Q: How can a nanobody cover aromatic side chains while satisfying the charged and polar groups between them? That is the problem at this site on a cyclophilin-like domain-containing protein from Pseudomonadota.

Target: MSNKSTAPARIRLSFDGKQAVVELSDNPASRDFVSMLPLTLNFRDYNGVEKVAYPPRKLSTTGAPFGLTPSVGDFALYAPWGNLVAYYRGFRHSNDLLHLGRFTSGIEELSKMEGEFSVRIEAVQ

Starting nanobody: EVQVVESGGGLVQPGGSLRLSCAASGFTFSSSIGDIAWYRQAPGNQHERVAIIAPDGRTHYRDSVKGRFTISRDNAKNTGYLQMNSLKSEDTAVYYCATNESLRGTGSSSFPYWGQGTQVTVSS

Co-folded model of the target and the binder:
């Protein structure tokens, strides 16, 4: 049927009057995530390298390739518990990670948030 | 300060069993051990997560160890265990226990607290 845009799908995260943008990879999990938007999720820091949040249900991962050595700006799914991860520092390789996309802006602002904070997530054309 | 100590490694023949323990201490009043994960690393390989258990008992296993390994925990003792049965030569590795703090909503892919590792060798 009709082609979707050839441009990568993007999402916008809004928090504390700031915004970040993620360009999504084209895989089953990222498409499933977009299908749930818009969402408001609580994020919090873990280990000084990542922000984490739980989507309202586990994402579908059928057919998606796992394995990632995280770098700054990676947006990923952690398979064991089904949470989202936004990396603002690099970390060791994990076969439990599924890359969902990369931040194109705003990862520094996200990294500076303390404690638990609310993030509105919506698809961008 | 949080400390993690593994024990129970050793040399075993194929088909044998070992039980690893992971003891964590040094948490504050308002926190305790969160997820407990066992990782392993053989020479030339990247770290791989073998099993993980949440405070509420949910578990997840690497496919290659399902049915042979069982992770468990004793929350009162901040201790986790990995029972390894039907061991194979490919299970030979240094095994590391990794933990985080018990928090509302688990899910860290990175663990701030790691032990020094315990060697498991499966050899005839």
């Amino acid at each position: 049927m009709s082609n979707k845009s050839t441009a990568p799908a993007r999402i916008r995260l809004s928090f504390d009057g700031k915004q970040a943008v993620v360009e999504l990879s084209d895989n089953p999990a990222s498409r499933d995530f977009v299908s749930m938007l818009p969402l408001t999720l609580n994020f919090r820091d873990y280990n000084g390298v990542e922000k984490v949040a739980y989507p309202p249900r586990k994402l579908s991962t059928t057919g998606a390739p796992f394995g990632l050595t995280p770098s700054v700006g990676d947006f990923a799914l952690y398979a064991p518990w089904g949470n989202l991860v936004a990396y603002y520092r690099g970390f060791r390789h994990s076969n439990d990670l599924l890359h969902l996309g990369r931040f194109t802006s705003g990862i520094e602002e996200l990294s500076k948030m303390e404690g638990e904070f609310s993030v509105r997530i919506e698809a961008v054309q | 300060e949080v400390q993690v100590v593994e024990s129970g490694g050793g040399l075993v023949q194929p088909g044998g069993s070992l039980r690893l323990s992971c003891a964590a201490s040094g948490f504050t009043f308002s926190s305790s051990i969160g997820d407990i994960a066992w990782y392993r690393q053989a020479p030339g390989n990247q770290h791989e997560r073998v099993a993980i258990i949440a405070p509420d008992g949910r578990t997840h296993y690497r496919d290659s160890v399902k049915g042979r390994f069982t992770i468990s925990r004793d929350n009162a003792k901040n201790t986790g265990y990995l029972q390894m049965n039907s061991l194979k030569s490919e299970d030979t590795a240094v095994y590391y226990c990794a933990t985080n703090e018990s928090l509302r909503g688990t899910g860290s892919s990175s663990f701030p607290y790691w032990g020094q590792g315990t060697q498991v060798t499966v050899s005839s």

A: All structures and outcomes here are computed, not measured. Numbering runs sequentially along each chain, without an antibody scheme. Initially, the binder's CDR1 and CDR2 gather around target P80 and W81, its CDR3 reaches target Y46, E50 and F91, and its framework R49 pairs with target D96.

Q: What does G107I, in the binder's CDR3, do?

A: It ranks far worse than the start, which remains the working design. Glycine's backbone hydrogen-bonds to target N83, whereas this candidate cannot be placed reliably. Isoleucine may not suit this loop conformation.

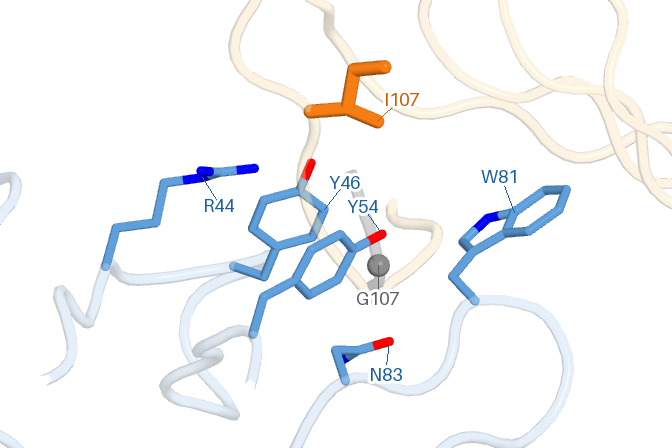
G107I overlaid on the earlier pose near target R44, Y46, Y54, W81 and N83, with the old residue gray, the new orange and the target's blue. Each close-up shows one of several predicted models, with close polar atoms joined by dashes; only those that persist from model to model count as bonds in the text.

Q: And D35F in CDR1 with R58M in CDR2?

A: Predicted binding is far weaker. Both original residues touch target W81, and D35 makes a hydrogen bond that phenylalanine's side chain cannot. No dependable pose emerges, and neither substitution can be singled out.

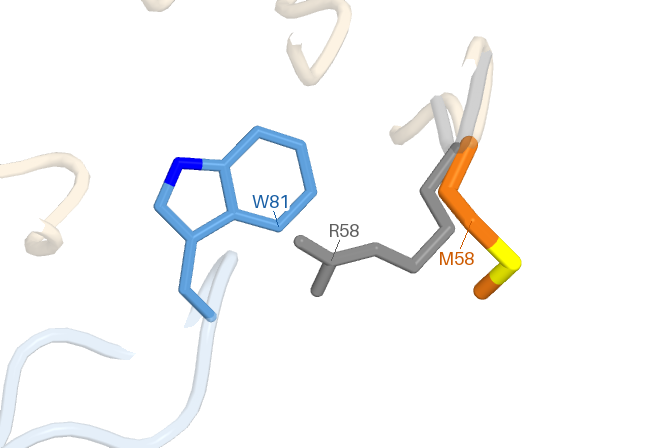
R58M overlaid on the earlier pose beside target W81.

Q: What about N100I in CDR3?

A: It scores far below the start. Asparagine rests against target Y46; with isoleucine the placement is uncertain, leaving the cause unclear.

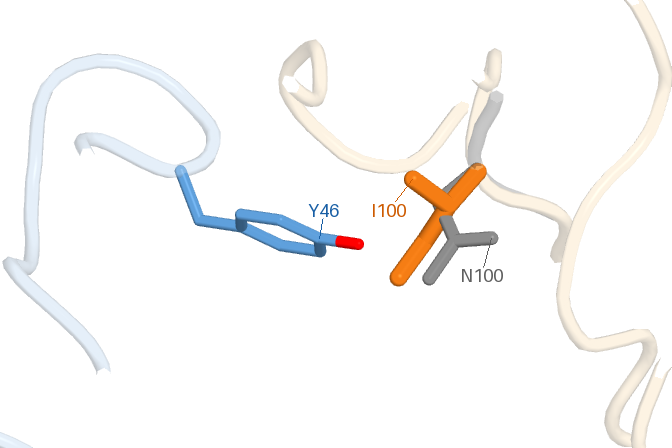
N100I overlaid on the earlier pose beside target Y46.

Q: How about H60N in CDR2 with S108G in CDR3?

A: This candidate ranks better and becomes the working design. Asparagine keeps histidine's contact with target P80. Serine lies against target Y46, which glycine only grazes, while binder T106 gains a hydrogen bond to target R44 and packing against Y54. Glycine may let the loop resettle, though either substitution could be responsible.

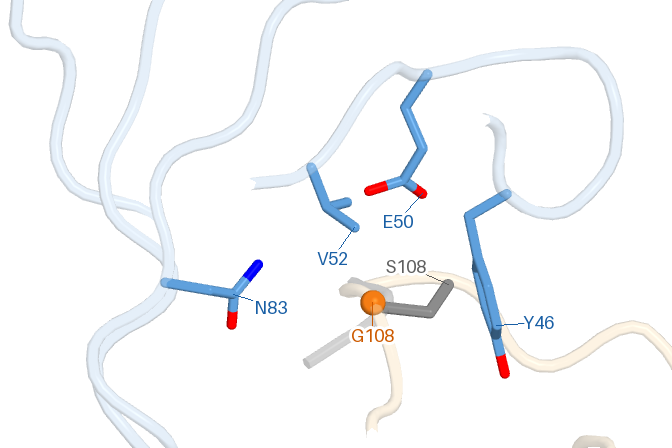
S108G near target Y46, E50, V52 and N83.

Q: What follows from N60R?

A: It is expected to be a weaker binder. Arginine keeps the contact with target P80 and hydrogen-bonds to its backbone, but approaches target K58. Repulsion between the positive charges may outweigh the gain.

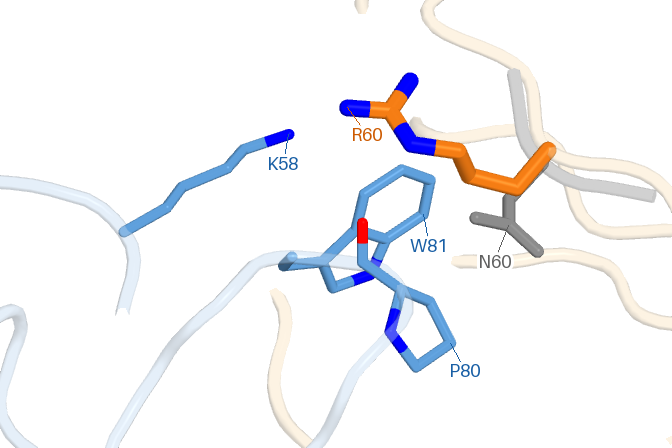
N60R near target K58, P80 and W81.

Q: And E101Y with S109R, both in CDR3?

A: The pair scores below the working design. Tyrosine engages target Y46, which glutamate hardly reaches, and arginine forms a salt bridge with target E50. However, serine's hydrogen bond to target Y87 disappears, so a small polar residue may fit better there.

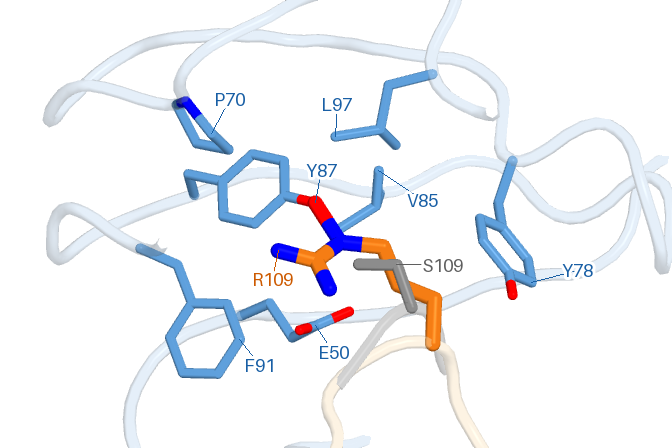
S109R among target E50, Y78, Y87 and F91.

Q: What does T106N do in that loop?

A: Predicted binding is essentially unchanged, and threonine stays. Asparagine still leans on target Y54 but loses the hydrogen bond to R44. A new contact between binder L103 and target Y46 may compensate.

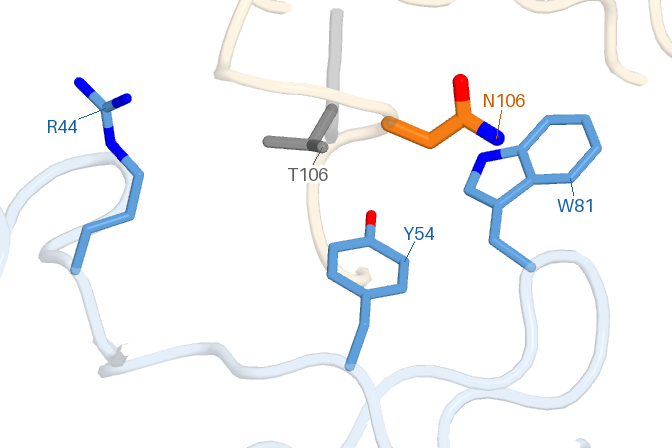
T106N near target R44, Y54 and W81.

Q: What about G107I on the present working design?

A: Now it ranks far better and is kept. Glycine's backbone hydrogen bond to target Y54 goes, and isoleucine merely brushes Y46. Yet binder L103 and T106 settle against target Y46 as binder N100 lets go, suggesting a rearranged loop. The same substitution ranks far worse without H60N and S108G; perhaps the neighbouring glycine supplies the flexibility it needs.

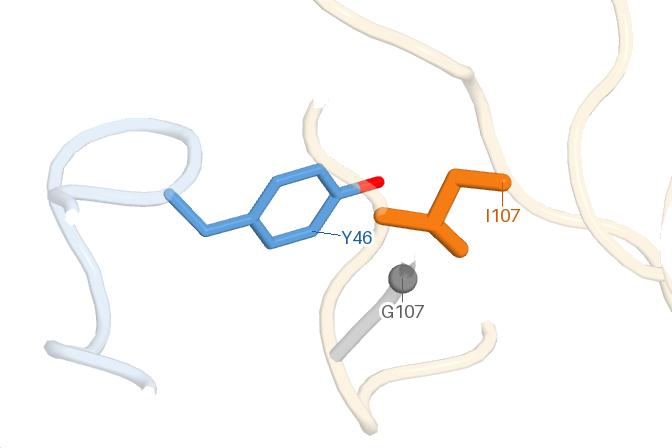
G107I beside target Y46.

Q: And I52K in CDR2 with G108L?

A: By the model, this candidate is far less likely to bind, and its pose is unreliable. Lysine puts a charge where isoleucine covers target P80 and W81, while leucine adds bulk where glycine skims target Y46, E50 and V52. Either could be disruptive.

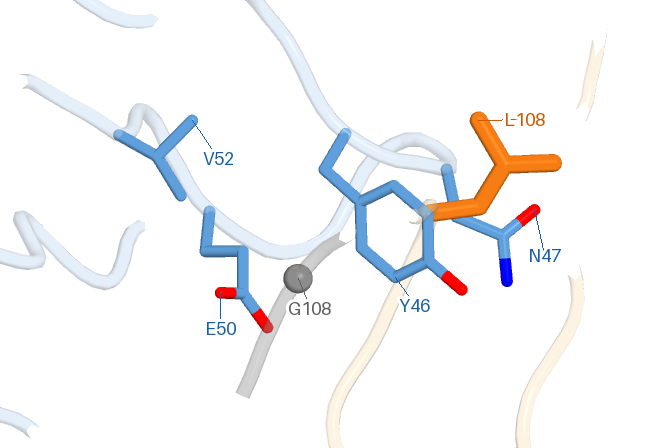
G108L overlaid on the earlier pose near target Y46, N47, E50 and V52.

Q: How does S110I, in CDR3, fare?

A: Predicted binding is stronger, so it joins the working design. Serine hydrogen-bonds to target E50 and touches F91. Isoleucine nestles among target Y46, V49 and F91 while its backbone bonds to E50, apparently filling a hydrophobic patch without abandoning the polar partner.

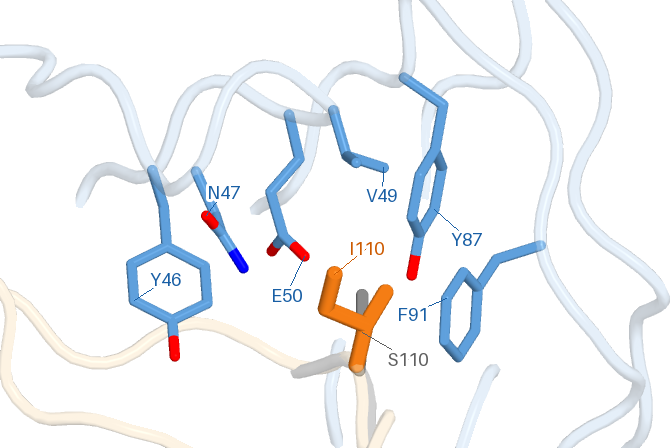
S110I among target Y46, V49, E50 and F91.

Q: What of R58F with I110M?

A: Together they rank far worse, with no trustworthy pose. Arginine's contact with target W81 and isoleucine's fit against target Y46, V49 and F91 are both at stake, so the cause cannot be assigned.

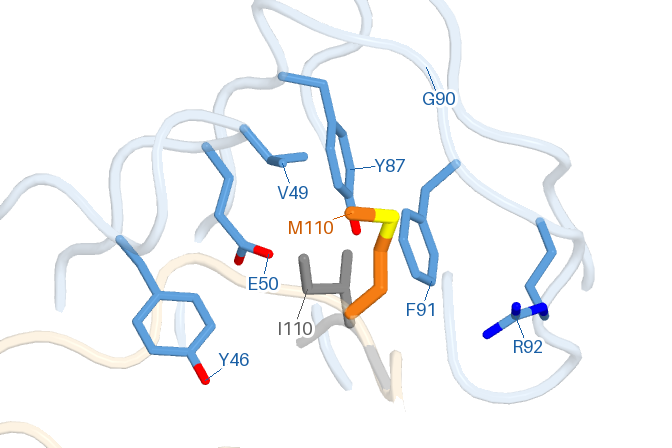
I110M overlaid on the earlier pose near target Y46, V49 and F91.

Q: And N100L?

A: It is expected to be a far weaker binder. Leucine presses against target Y46, which asparagine now scarcely meets, but binder E101 and L103 lose their contacts with that tyrosine, and binder I52 leaves target P80. Leucine may displace better-placed neighbours.

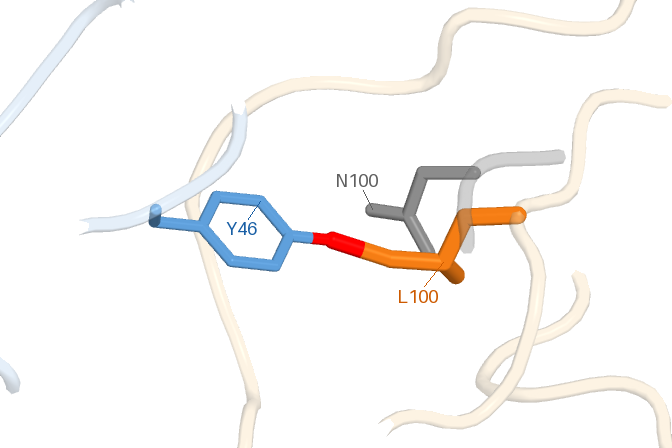
N100L beside target Y46.

Q: What happens with N60M and T106S?

A: They score far below the working design and give no reliable placement. Methionine replaces a short amide beside target P80, and serine removes a methyl group from the threonine lying against target R44 and Y46. Either change might matter.

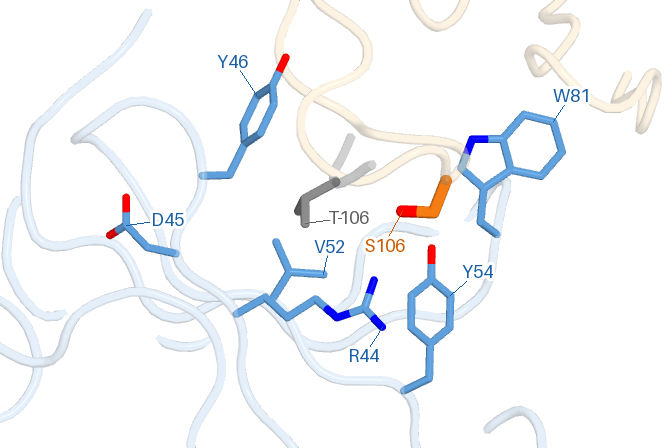
T106S overlaid on the earlier pose near target R44, Y46 and Y54.

Q: How about T59Y in CDR2?

A: It ranks about level and is not adopted. Both residues make only glancing contact with target W81, so the ring seems to have little to engage.

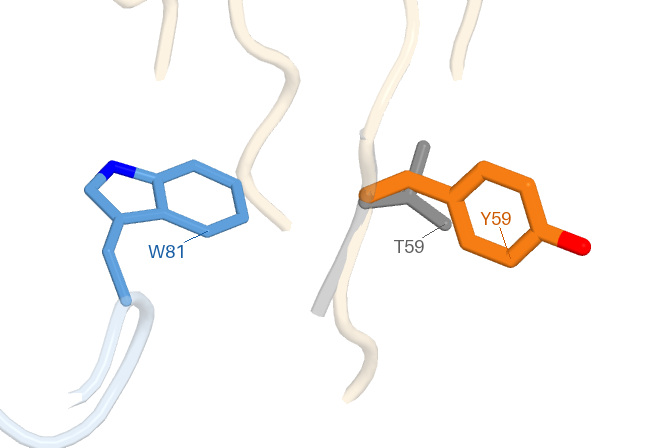
T59Y beside target W81.

Q: And I110L?

A: Predicted binding is weaker. Leucine keeps target F91 and reaches Y87, but loses Y46, V49 and the backbone bond to E50. Since the two side chains are isomers, branching probably matters.

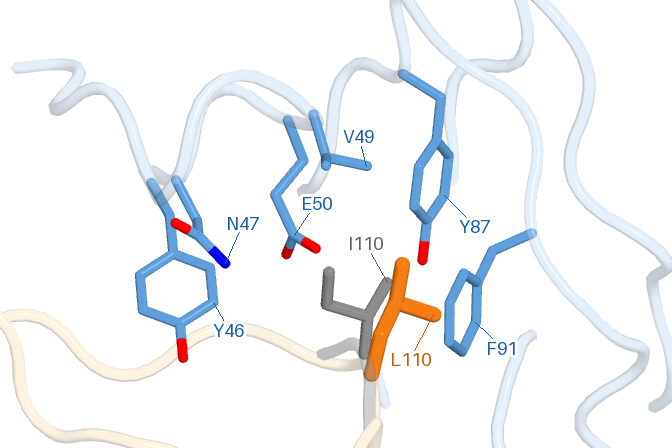
I110L among target Y46, V49, E50, Y87 and F91.

Q: What does L103K do in CDR3?

A: The model makes it less likely to bind. Leucine lies across target Y46 and N47, whereas lysine offers only a hydrogen bond to N47, probably poor compensation for uncovering the ring.

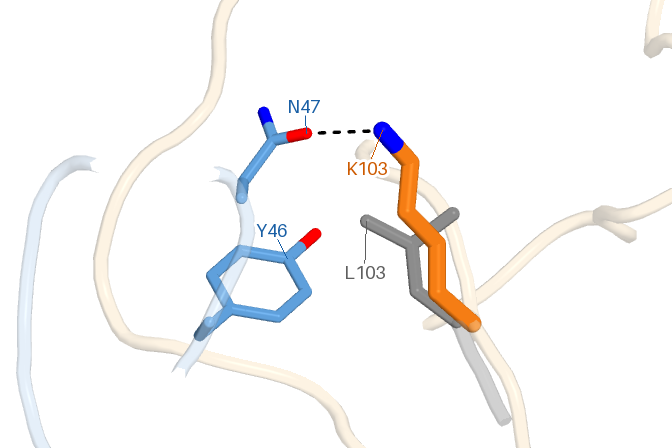
L103K beside target Y46 and N47.

Q: And N60H?

A: Restoring histidine ranks far worse. Asparagine touches target P80, but histidine finds no steady contact and the pose shifts. Histidine does reach that proline in the starting design, so the preference seems to depend on the other substitutions.

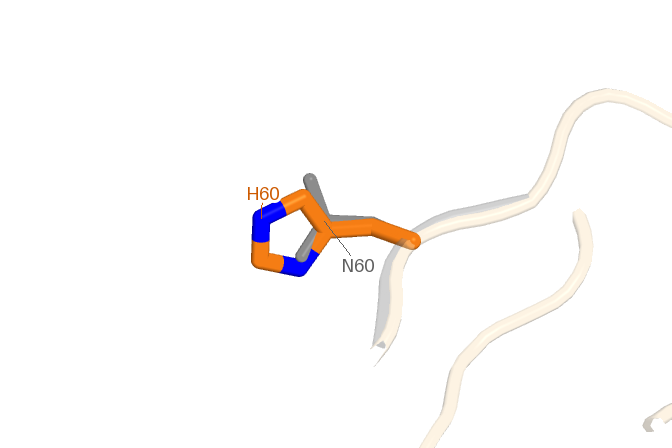
N60H, with the old binder overlaid on the new pose.

Q: Which design comes out best overall?

A: The one carrying H60N, G107I, S108G and S110I. It ranks far better than the start, with a confidently predicted interface.

Its sequence: EVQVVESGGGLVQPGGSLRLSCAASGFTFSSSIGDIAWYRQAPGNQHERVAIIAPDGRTNYRDSVKGRFTISRDNAKNTGYLQMNSLKSEDTAVYYCATNESLRGTIGSIFPYWGQGTQVTVSS

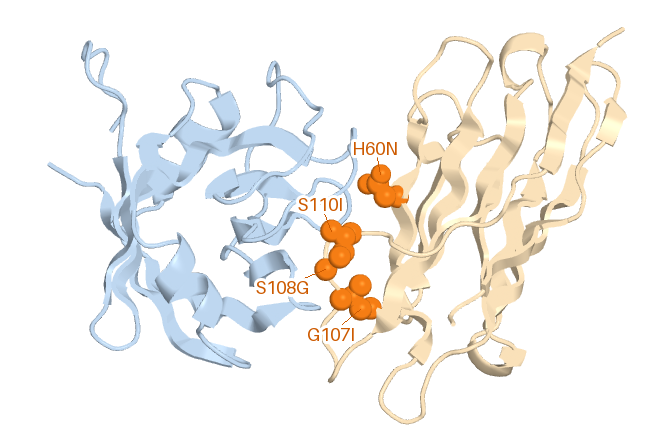
The final complex, with the target pale blue, the binder pale orange and side chains differing from the start as orange spheres.

Q: So what does this target want from a binder?

A: The predictions favor well-fitted nonpolar surfaces around its aromatics: binder I110 against target Y46, V49 and F91, binder L103 and T106 around Y46, and binder I52 over target P80 and W81. Binder D35, A54 and R58 also surround that tryptophan, with the compact amide of N60 beside the proline. The favored design keeps polar partners too, with binder S109 bonding to target E50 and Y87, and binder R49 pairing with target D96. Binder I107 is favored in the company of N60 and G108, probably through loop shape.

On the binder, the predictions disfavor positive charge at 60 or 103, isoleucine or leucine at 100, leucine at 110, and a return to histidine at 60. Added contacts often fail to improve the ranking when they cost existing ones.